Client: A lysine on one target helix meets two light-chain loops at once. The target is a HEAT repeat domain-containing protein from Aquificota, and the binder is an antibody Fv.

Target: MDFDDKLILGLKNPITQTRMFVIELIGRRRVEKAVEHLCQLARDSEDTYELVTIFNALHAIGAQGALECMKELADRKNNHILKKHIEQLLG

Starting design: VH: EVQLVESGGGLVQPGGSLRLSCAASGFTYSNPSMHWVRQAPGKGLEWVASISSSGSYTYYADSVKGRFTISADTSKNTAYLQMNSLRAEDTAVYYCARDDYYGVPQSLAYWGQGTLVTVSS VL: DIQMTQSPSSLSASVGDRVTITCRASQSVYKILAWYQQKPGKAPKLLIYSASTLQSGVPSRFSGSRSGTDFTLTISSLQPEDFATYYCQQLIKSPYTFGQGTKVEIK

This is the structural model for those sequences.
Amino acid sequence: MDFDDKLILGLKNPITQTRMFVIELIGRRRVEKAVEHLCQLARDSEDTYELVTIFNALHAIGAQGALECMKELADRKNNHILKKHIEQLLG
Amino acid sequence: EVQLVESGGGLVQPGGSLRLSCAASGFTYSNPSMHWVRQAPGKGLEWVASISSSGSYTYYADSVKGRFTISADTSKNTAYLQMNSLRAEDTAVYYCARDDYYGVPQSLAYWGQGTLVTVSS
Amino acid sequence: DIQMTQSPSSLSASVGDRVTITCRASQSVYKILAWYQQKPGKAPKLLIYSASTLQSGVPSRFSGSRSGTDFTLTISSLQPEDFATYYCQQLIKSPYTFGQGTKVEIK
Repeated sequence: MDFDDKLILGLKNPITQTRMFVIELIGRRRVEKAVEHLCQLARDSEDTYELVTIFNALHAIGAQGALECMKELADRKNNHILKKHIEQLLG
Repeated sequence: EVQLVESGGGLVQPGGSLRLSCAASGFTYSNPSMHWVRQAPGKGLEWVASISSSGSYTYYADSVKGRFTISADTSKNTAYLQMNSLRAEDTAVYYCARDDYYGVPQSLAYWGQGTLVTVSS
Repeated sequence: DIQMTQSPSSLSASVGDRVTITCRASQSVYKILAWYQQKPGKAPKLLIYSASTLQSGVPSRFSGSRSGTDFTLTISSLQPEDFATYYCQQLIKSPYTFGQGTKVEIK
């Protein structure tokens, strides 16, 4: 199990501050295989700060799967801060 | 200097198979997403398939799902399009393309010369 | 699926003319839209990415703009080498659809 696999497991950490750090590190390392895991966490989250943190990570990864995920989530969720944030990230 | 070179096109009967290759050289970033785009004679561009830079995600146009498979061999800097159960409407010039952009936004910044696939009795 | 409706399908223009080509997305693609130029027998060439950013080596007479889901490619003063077919493409969501193309011809 490599380091990126361990980061992906960290997305299940119940401690929010730890999970936020893991999300940020996944983005900085551009861990493409984490995209669907980040997307699932975002689907299950109603925490605006977590959602914004996940979107920042998805944007940093930049793969087509990450972009598609952000669009689908922003369209589906009734969260005006997230919709404004994706406009700032993607235009 | 950067280059994409497609190969593997040719004449094939309906129901047949072909494997296209796209060899990349001269790029400083060696693991981009790769794309196949086709153009039927006298027609516009049609996106066919994409593979993400990690190879973890593949995407297909509905017209080719189940028949075509995109893959990549990063050790050879080569992407492939396996085309099975070919039909007359698959007749086109097939281009490979890649972005060279790290992060968002996405585009097809580099294109090969194309390889012709003709599906005919 | 996101449809990209490009217009006009063709136009005739003279050297020096201002040319405008439009592309409408059926839903938001943000700025994840590219413009390509294709000459007969050649591969497409990227002109503009991110709706308005000029690719390296592309002349400054080319520009792109966005208003919501409407995108515009403008050639401020048409040159003889600009007679070609132009395509837009969205890359936010698969299938990564192209517009139908706009052929620019010499009047």

How do they fit together?

Consultant: That is target Lys71, contacted by CDR-L1 and CDR-L3. Elsewhere, heavy-chain CDR-H2 serines hydrogen-bond to target Glu32. Numbering runs sequentially along each chain. Every structure and outcome here is a computed prediction, untested by experiment.

Client: What about light-chain isoleucine 32 to leucine, isoleucine 92 to valine and serine 94 to threonine?

Consultant: Predicted affinity falls sharply, and no reliable pose emerges. In the starting design, our incumbent, light-chain Ile92 rests against target Leu67 and Lys71, light-chain Ser94 bonds through its backbone to target Glu68, and light-chain Ile32 grazes target Leu90. Any of these conservative mutations could be responsible.

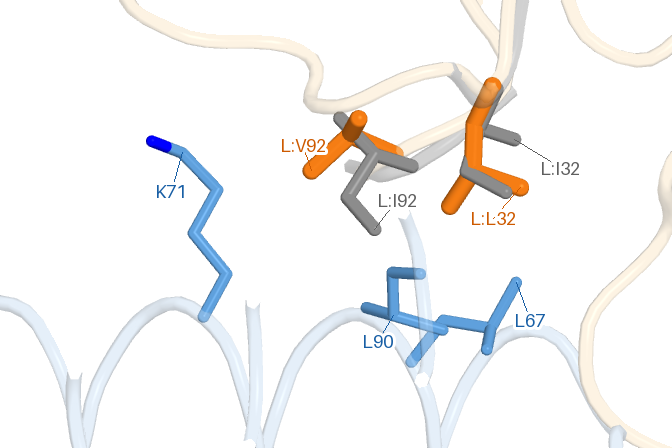
Light-chain isoleucine 92 to valine and isoleucine 32 to leucine, overlaid on the earlier pose, with old side chains gray, new ones orange, and target Leu67, Lys71 and Leu90 blue. Dashes in these pictures mark polar contacts in a single prediction; the text goes by what most predictions agree on, which may be fewer bonds.

Client: And heavy-chain serine 52 to threonine and valine 104 to leucine, with light-chain tyrosine 96 to arginine?

Consultant: This candidate badly underperforms in silico, with no dependable pose. Originally, heavy-chain Ser52 hydrogen-bonds to target Glu32, heavy-chain Val104 skims the surface, and light-chain Tyr96 lies against target Gln64. Added bulk or charge may fit poorly.

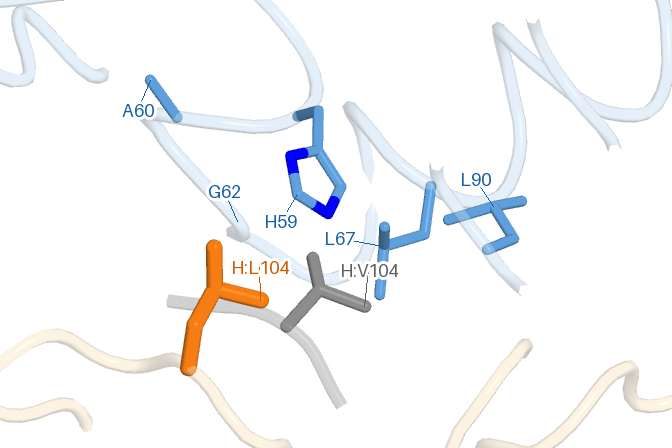
Heavy-chain valine 104 to leucine, with target His59, Ala60 and Gly62.

Client: Heavy-chain valine 104 to threonine?

Consultant: Predicted affinity is essentially unchanged, so the incumbent stays. Valine only brushes target His59 and Gly62, and the more polar threonine makes no lasting contact, suggesting that neither contributes much.

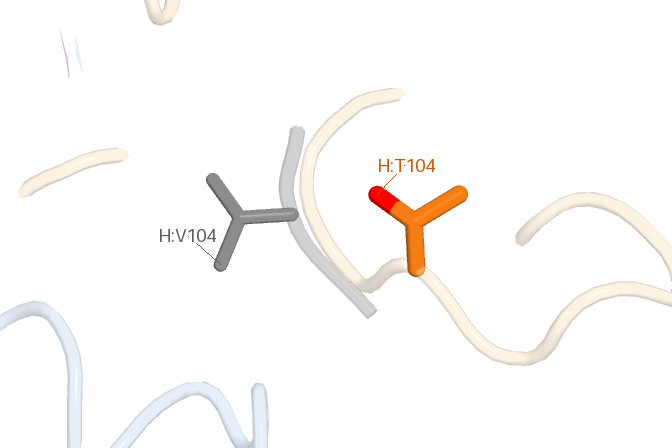
Heavy-chain valine 104 to threonine, overlaid on the new pose, with no target residue close enough to draw.

Client: Heavy-chain serine 33 to arginine and glycine 103 to serine?

Consultant: The pair is expected to hurt greatly, and its placement is uncertain. The original serine grazes target Gln64, and the glycine target Ala60 and Gly62. Perhaps larger residues lack room, or CDR-H3 needs glycine's flexibility.

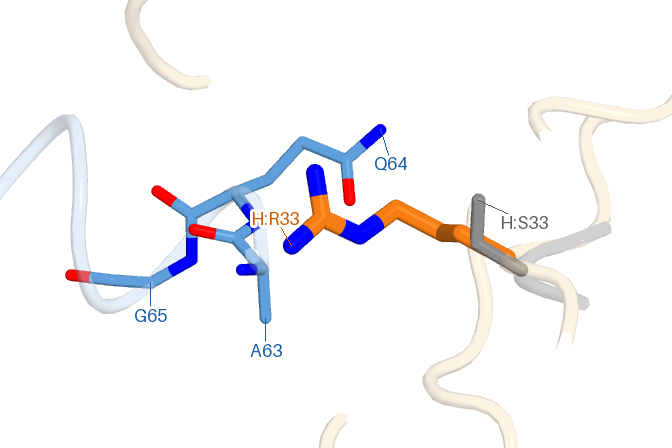
Heavy-chain serine 33 to arginine, overlaid on the earlier pose, with target Ala63, Gln64 and Gly65.

Client: How about heavy-chain tyrosine 57 to phenylalanine, with light-chain lysine 31 to serine and lysine 93 to phenylalanine?

Consultant: The modelled interface deteriorates, and the antibody sits differently. Heavy-chain residue 57 leaves target Glu32, Val35 and Glu36 for Lys12, Arg19 and Leu41. Light-chain residue 31 loses its backbone bond to target Leu90, while light-chain residue 93 trades its contacts, including a salt bridge to target Glu72, for target Lys6. Removing polar groups may unsettle the original pose.

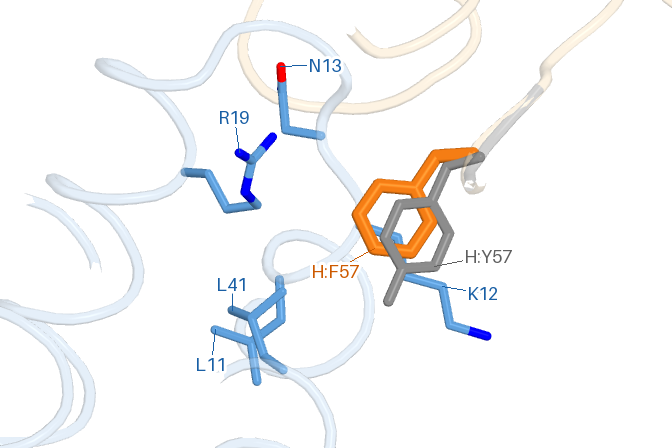
Heavy-chain tyrosine 57 to phenylalanine, overlaid on the new pose, with target Lys12, Arg19 and Leu41.

Client: Heavy-chain tyrosine 102 to arginine?

Consultant: Predicted binding holds level, and the mutation is not kept. Tyrosine scarcely reaches target Arg30 and arginine finds no steady partner, so this position looks peripheral.

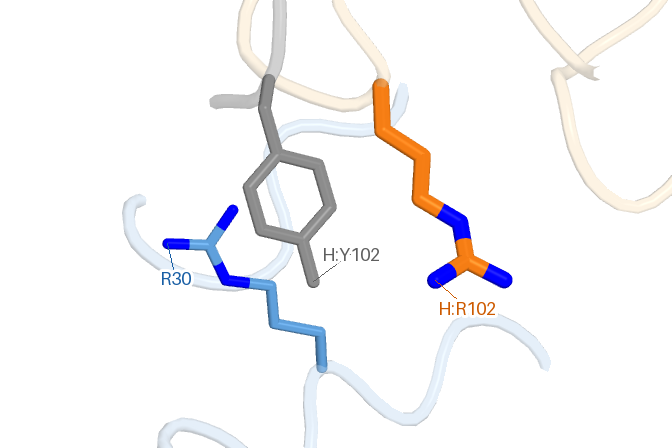
Heavy-chain tyrosine 102 to arginine, with target Arg30.

Client: Heavy-chain serine 52 to asparagine, with light-chain tyrosine 30 to phenylalanine and tyrosine 96 to phenylalanine?

Consultant: These are predicted to impair binding severely. Heavy-chain residues 52 and 54 lose their hydrogen bonds to target Glu32. Light-chain Phe30 keeps target Ile86, Glu87 and Leu90 but loses Lys71. Light-chain Phe96 still meets target Gln64, which gains bonds from the CDR-L3 backbone. The losses around target Glu32 may outweigh that gain.

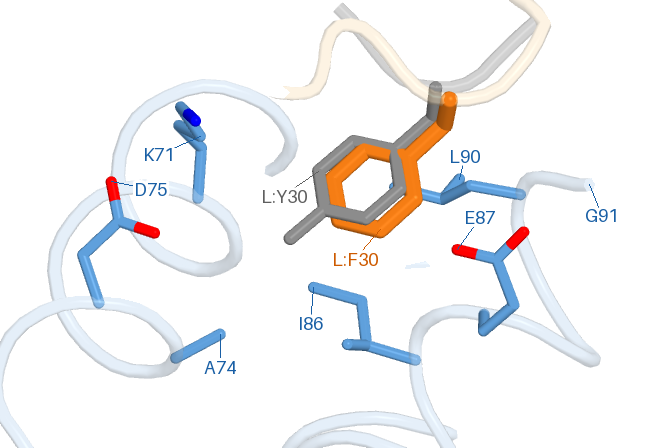
Light-chain tyrosine 30 to phenylalanine, with target Lys71, Ile86, Glu87 and Leu90.

Client: Heavy-chain serine 54 to valine and tyrosine 102 to leucine, plus light-chain tyrosine 30 to arginine?

Consultant: Predicted affinity drops steeply, without a credible pose. Valine lacks the hydroxyl that heavy-chain Ser54 offers target Glu32, and arginine puts charge where a ring covers hydrophobic target Ile86 and Leu90. Either could be costly.

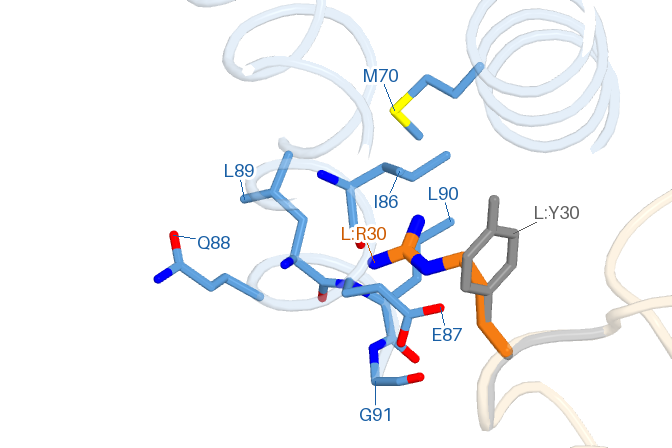
Light-chain tyrosine 30 to arginine, overlaid on the earlier pose, with target Ile86, Glu87 and Leu90.

Client: What does light-chain lysine 93 to phenylalanine do alone?

Consultant: It is expected to hurt badly, leaving no trustworthy pose. Lysine lies against target Glu68 and Lys71 and forms a salt bridge with Glu72. A nonpolar ring probably suits those acidic neighbors poorly.

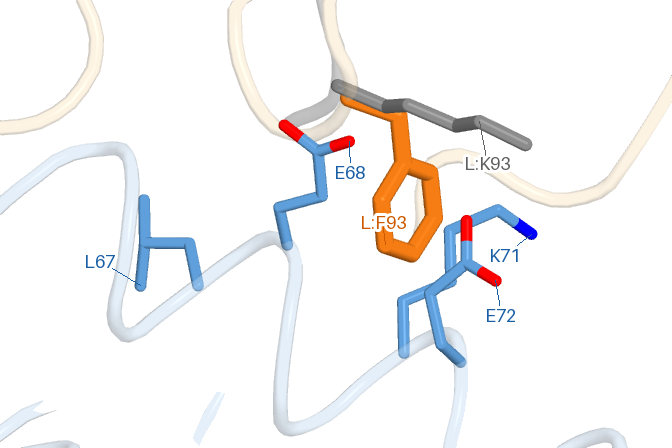
Light-chain lysine 93 to phenylalanine, overlaid on the earlier pose, with target Glu68, Lys71 and Glu72.

Client: Light-chain serine 28 to threonine and tyrosine 30 to serine?

Consultant: In silico, this candidate underperforms by far and cannot be placed reliably. Threonine could in principle keep the backbone bond to target Lys71, so I suspect the loss of the ring covering target Ile86 and Leu90.

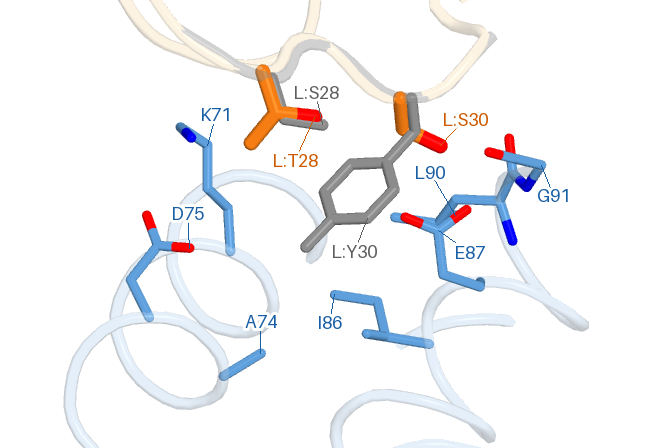
Light-chain tyrosine 30 to serine and serine 28 to threonine, overlaid on the earlier pose, with target Lys71, Ile86 and Leu90.

Client: Light-chain lysine 93 to arginine and tyrosine 96 to arginine?

Consultant: Predicted affinity plunges, and the pose is unresolved. The first mutation preserves positive charge near target Glu72, while the second replaces a ring against target Gln64. Both candidates with light-chain Arg96 fare badly, making it suspect, though neither isolates it.

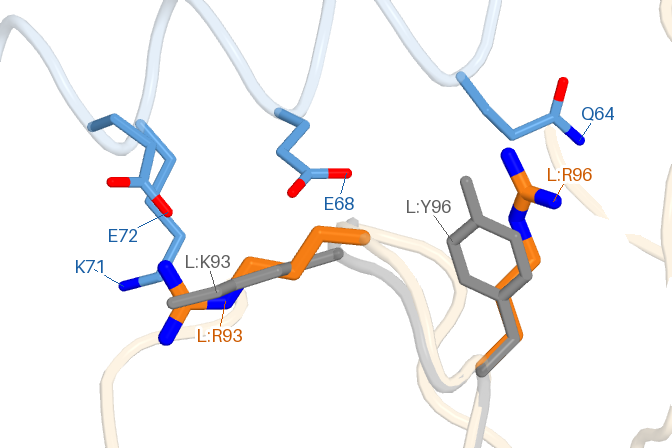
Light-chain lysine 93 to arginine and tyrosine 96 to arginine, overlaid on the earlier pose, with target Gln64, Glu68 and Glu72.

Client: Heavy-chain proline 32 to serine with light-chain tyrosine 96 to leucine?

Consultant: The modelled interface improves, making this the incumbent. Light-chain Leu96 still rests on target Gln64, which gains a hydrogen bond from heavy-chain Ser50 and packing from heavy-chain Tyr59. Heavy-chain Tyr57 adds a bond to the target's Lys33 backbone. The smaller leucine may let its neighbors settle closer. Heavy-chain residue 32 has no steady contact either way, but removing proline could relax its loop.

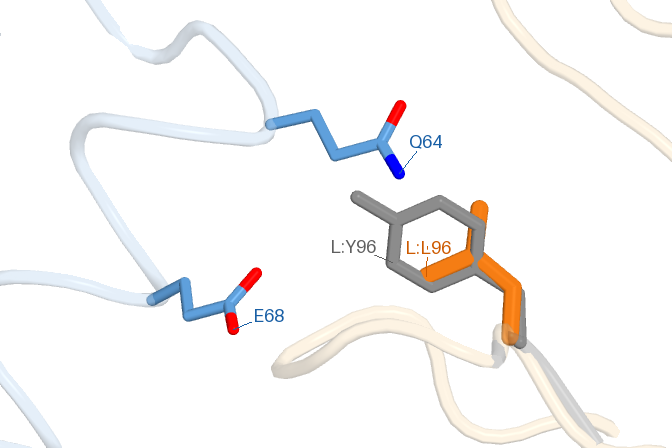
Light-chain tyrosine 96 to leucine, with target Gln64 and Glu68.

Client: Heavy-chain tyrosine 101 to arginine with light-chain isoleucine 92 to glycine?

Consultant: Together they are predicted to impair binding greatly, and no convincing pose remains. Glycine removes the side chain nestled against target Leu67 and Lys71 and may loosen the backbone bonded to target Glu68. Heavy-chain Tyr101 only brushes target Arg30 and Ile61, but arginine there could meet charge repulsion.

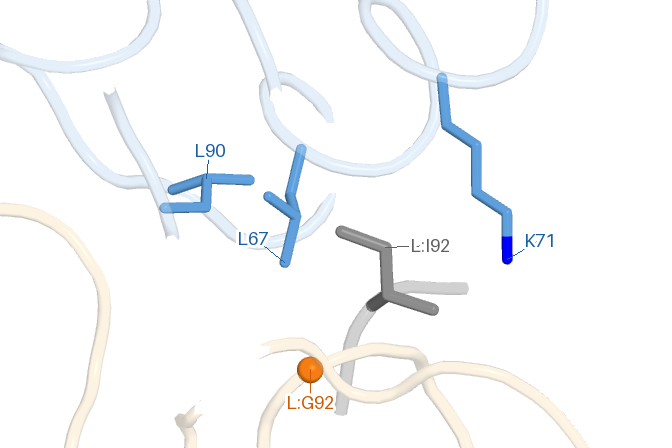
Light-chain isoleucine 92 to glycine, with target Leu67, Lys71 and Leu90.

Client: Light-chain serine 28 to tyrosine?

Consultant: Predicted affinity rises, and the mutation joins the incumbent. The backbone bond to target Lys71 survives, while the longer side chain leans on target Glu87 and hydrogen-bonds to it. That added reach probably explains the gain.

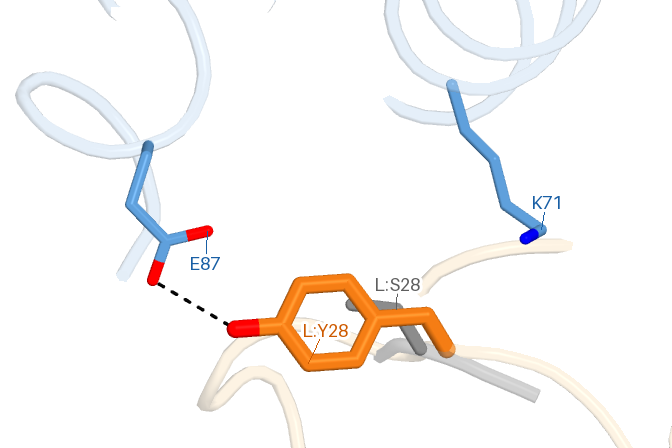
Light-chain serine 28 to tyrosine, with target Lys71 and Glu87.

Client: Heavy-chain serine 52 to threonine, with light-chain tyrosine 28 to phenylalanine and isoleucine 92 to valine?

Consultant: This candidate underperforms in silico. Heavy-chain Thr52 keeps its bond to target Glu32, but light-chain Phe28, lacking the hydroxyl, loses target Glu87. Light-chain Val92 retains its packing yet drops the backbone bond to target Glu68, and light-chain Lys31 releases target Leu90. The lost hydrogen bonds plausibly share the blame.

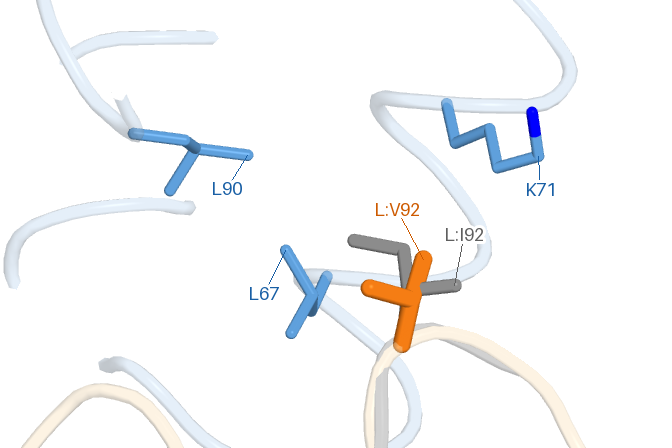
Light-chain isoleucine 92 to valine, with target Leu67, Lys71 and Leu90.

Client: Heavy-chain tyrosine 59 to phenylalanine?

Consultant: It is expected to hurt, so the incumbent stands. The ring still covers target Gln64 and Gly65, but the bond to the Gly65 backbone disappears, suggesting that the hydroxyl matters.

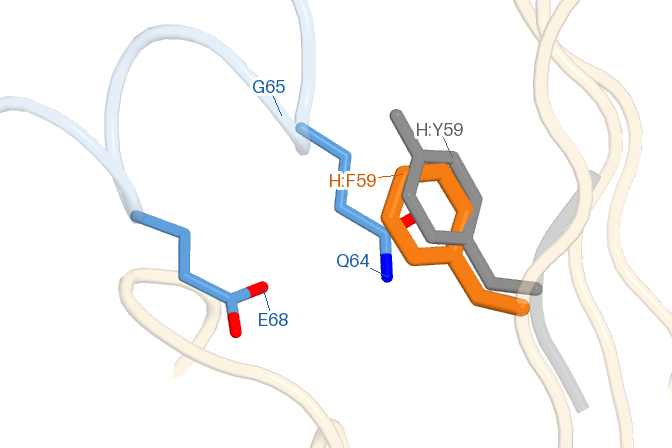
Heavy-chain tyrosine 59 to phenylalanine, with target Gln64, Gly65 and Glu68.

Client: Heavy-chain tyrosine 102 to serine and glutamine 106 to arginine, with light-chain lysine 93 to histidine?

Consultant: This candidate outperforms the incumbent in silico and replaces it. Light-chain Lys93 by now only rests against target Glu68, whereas histidine also meets target Glu72 and hydrogen-bonds to it. Heavy-chain Arg106 lies on target Leu67, as glutamine does, and heavy-chain Ser102 grazes target Arg30. Heavy-chain Tyr101 gains packing on target Gly62 and Ala63 and a bond to Glu32, while heavy-chain Ser53 and Ser54 lose their backbone bonds to that glutamate. No single mutation can take the credit.

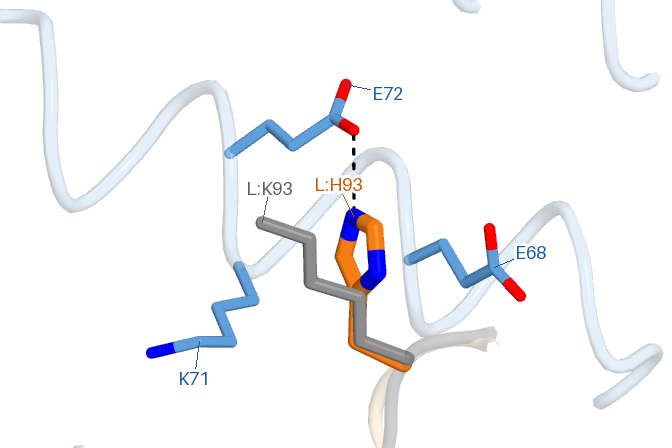
Light-chain lysine 93 to histidine, with target Glu68, Lys71 and Glu72.

Client: Which design is best overall?

Consultant: That one, with a confidently modelled interface and predicted binding far better than the starting design's. It carries heavy-chain Ser32, Ser102 and Arg106, and light-chain Tyr28, His93 and Leu96.

Final design: VH: EVQLVESGGGLVQPGGSLRLSCAASGFTYSNSSMHWVRQAPGKGLEWVASISSSGSYTYYADSVKGRFTISADTSKNTAYLQMNSLRAEDTAVYYCARDDYSGVPRSLAYWGQGTLVTVSS VL: DIQMTQSPSSLSASVGDRVTITCRASQYVYKILAWYQQKPGKAPKLLIYSASTLQSGVPSRFSGSRSGTDFTLTISSLQPEDFATYYCQQLIHSPLTFGQGTKVEIK

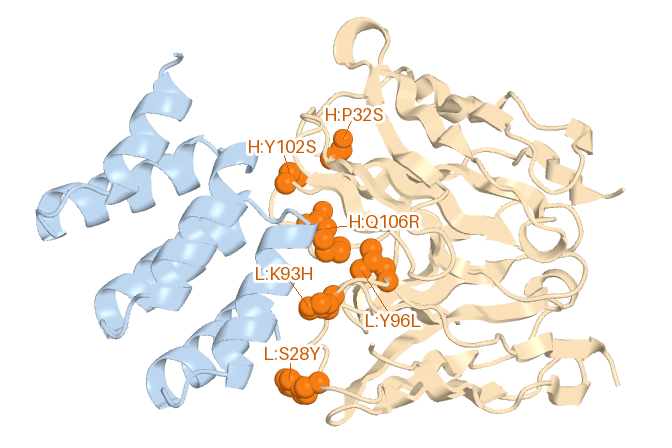
The final complex, with the target pale blue, the binder pale orange and side chains that differ from the start as orange spheres.

Client: So what does this target want?

Consultant: The predictions favor rings that both pack and hydrogen-bond: heavy-chain Tyr57 and Tyr59 against the target backbone, heavy-chain Tyr101 at target Glu32, light-chain Tyr28 at target Glu87, and light-chain His93 at target Glu72. Single mutations support heavy-chain Tyr59 and light-chain Tyr28 most directly. Hydrophobic packing is favored too, with light-chain Tyr30 over target Ile86 and Leu90, light-chain Ile92 against target Leu67 and Lys71, and the compact light-chain Leu96 beside target Gln64.

The predictions disfavor phenylalanine at light-chain position 93 or heavy-chain position 59. With less certainty, because the mutations come in groups, they also argue against shrinking light-chain residues 30 and 92, placing arginine at light-chain positions 30 or 96, and removing the heavy-chain hydroxyls near target Glu32.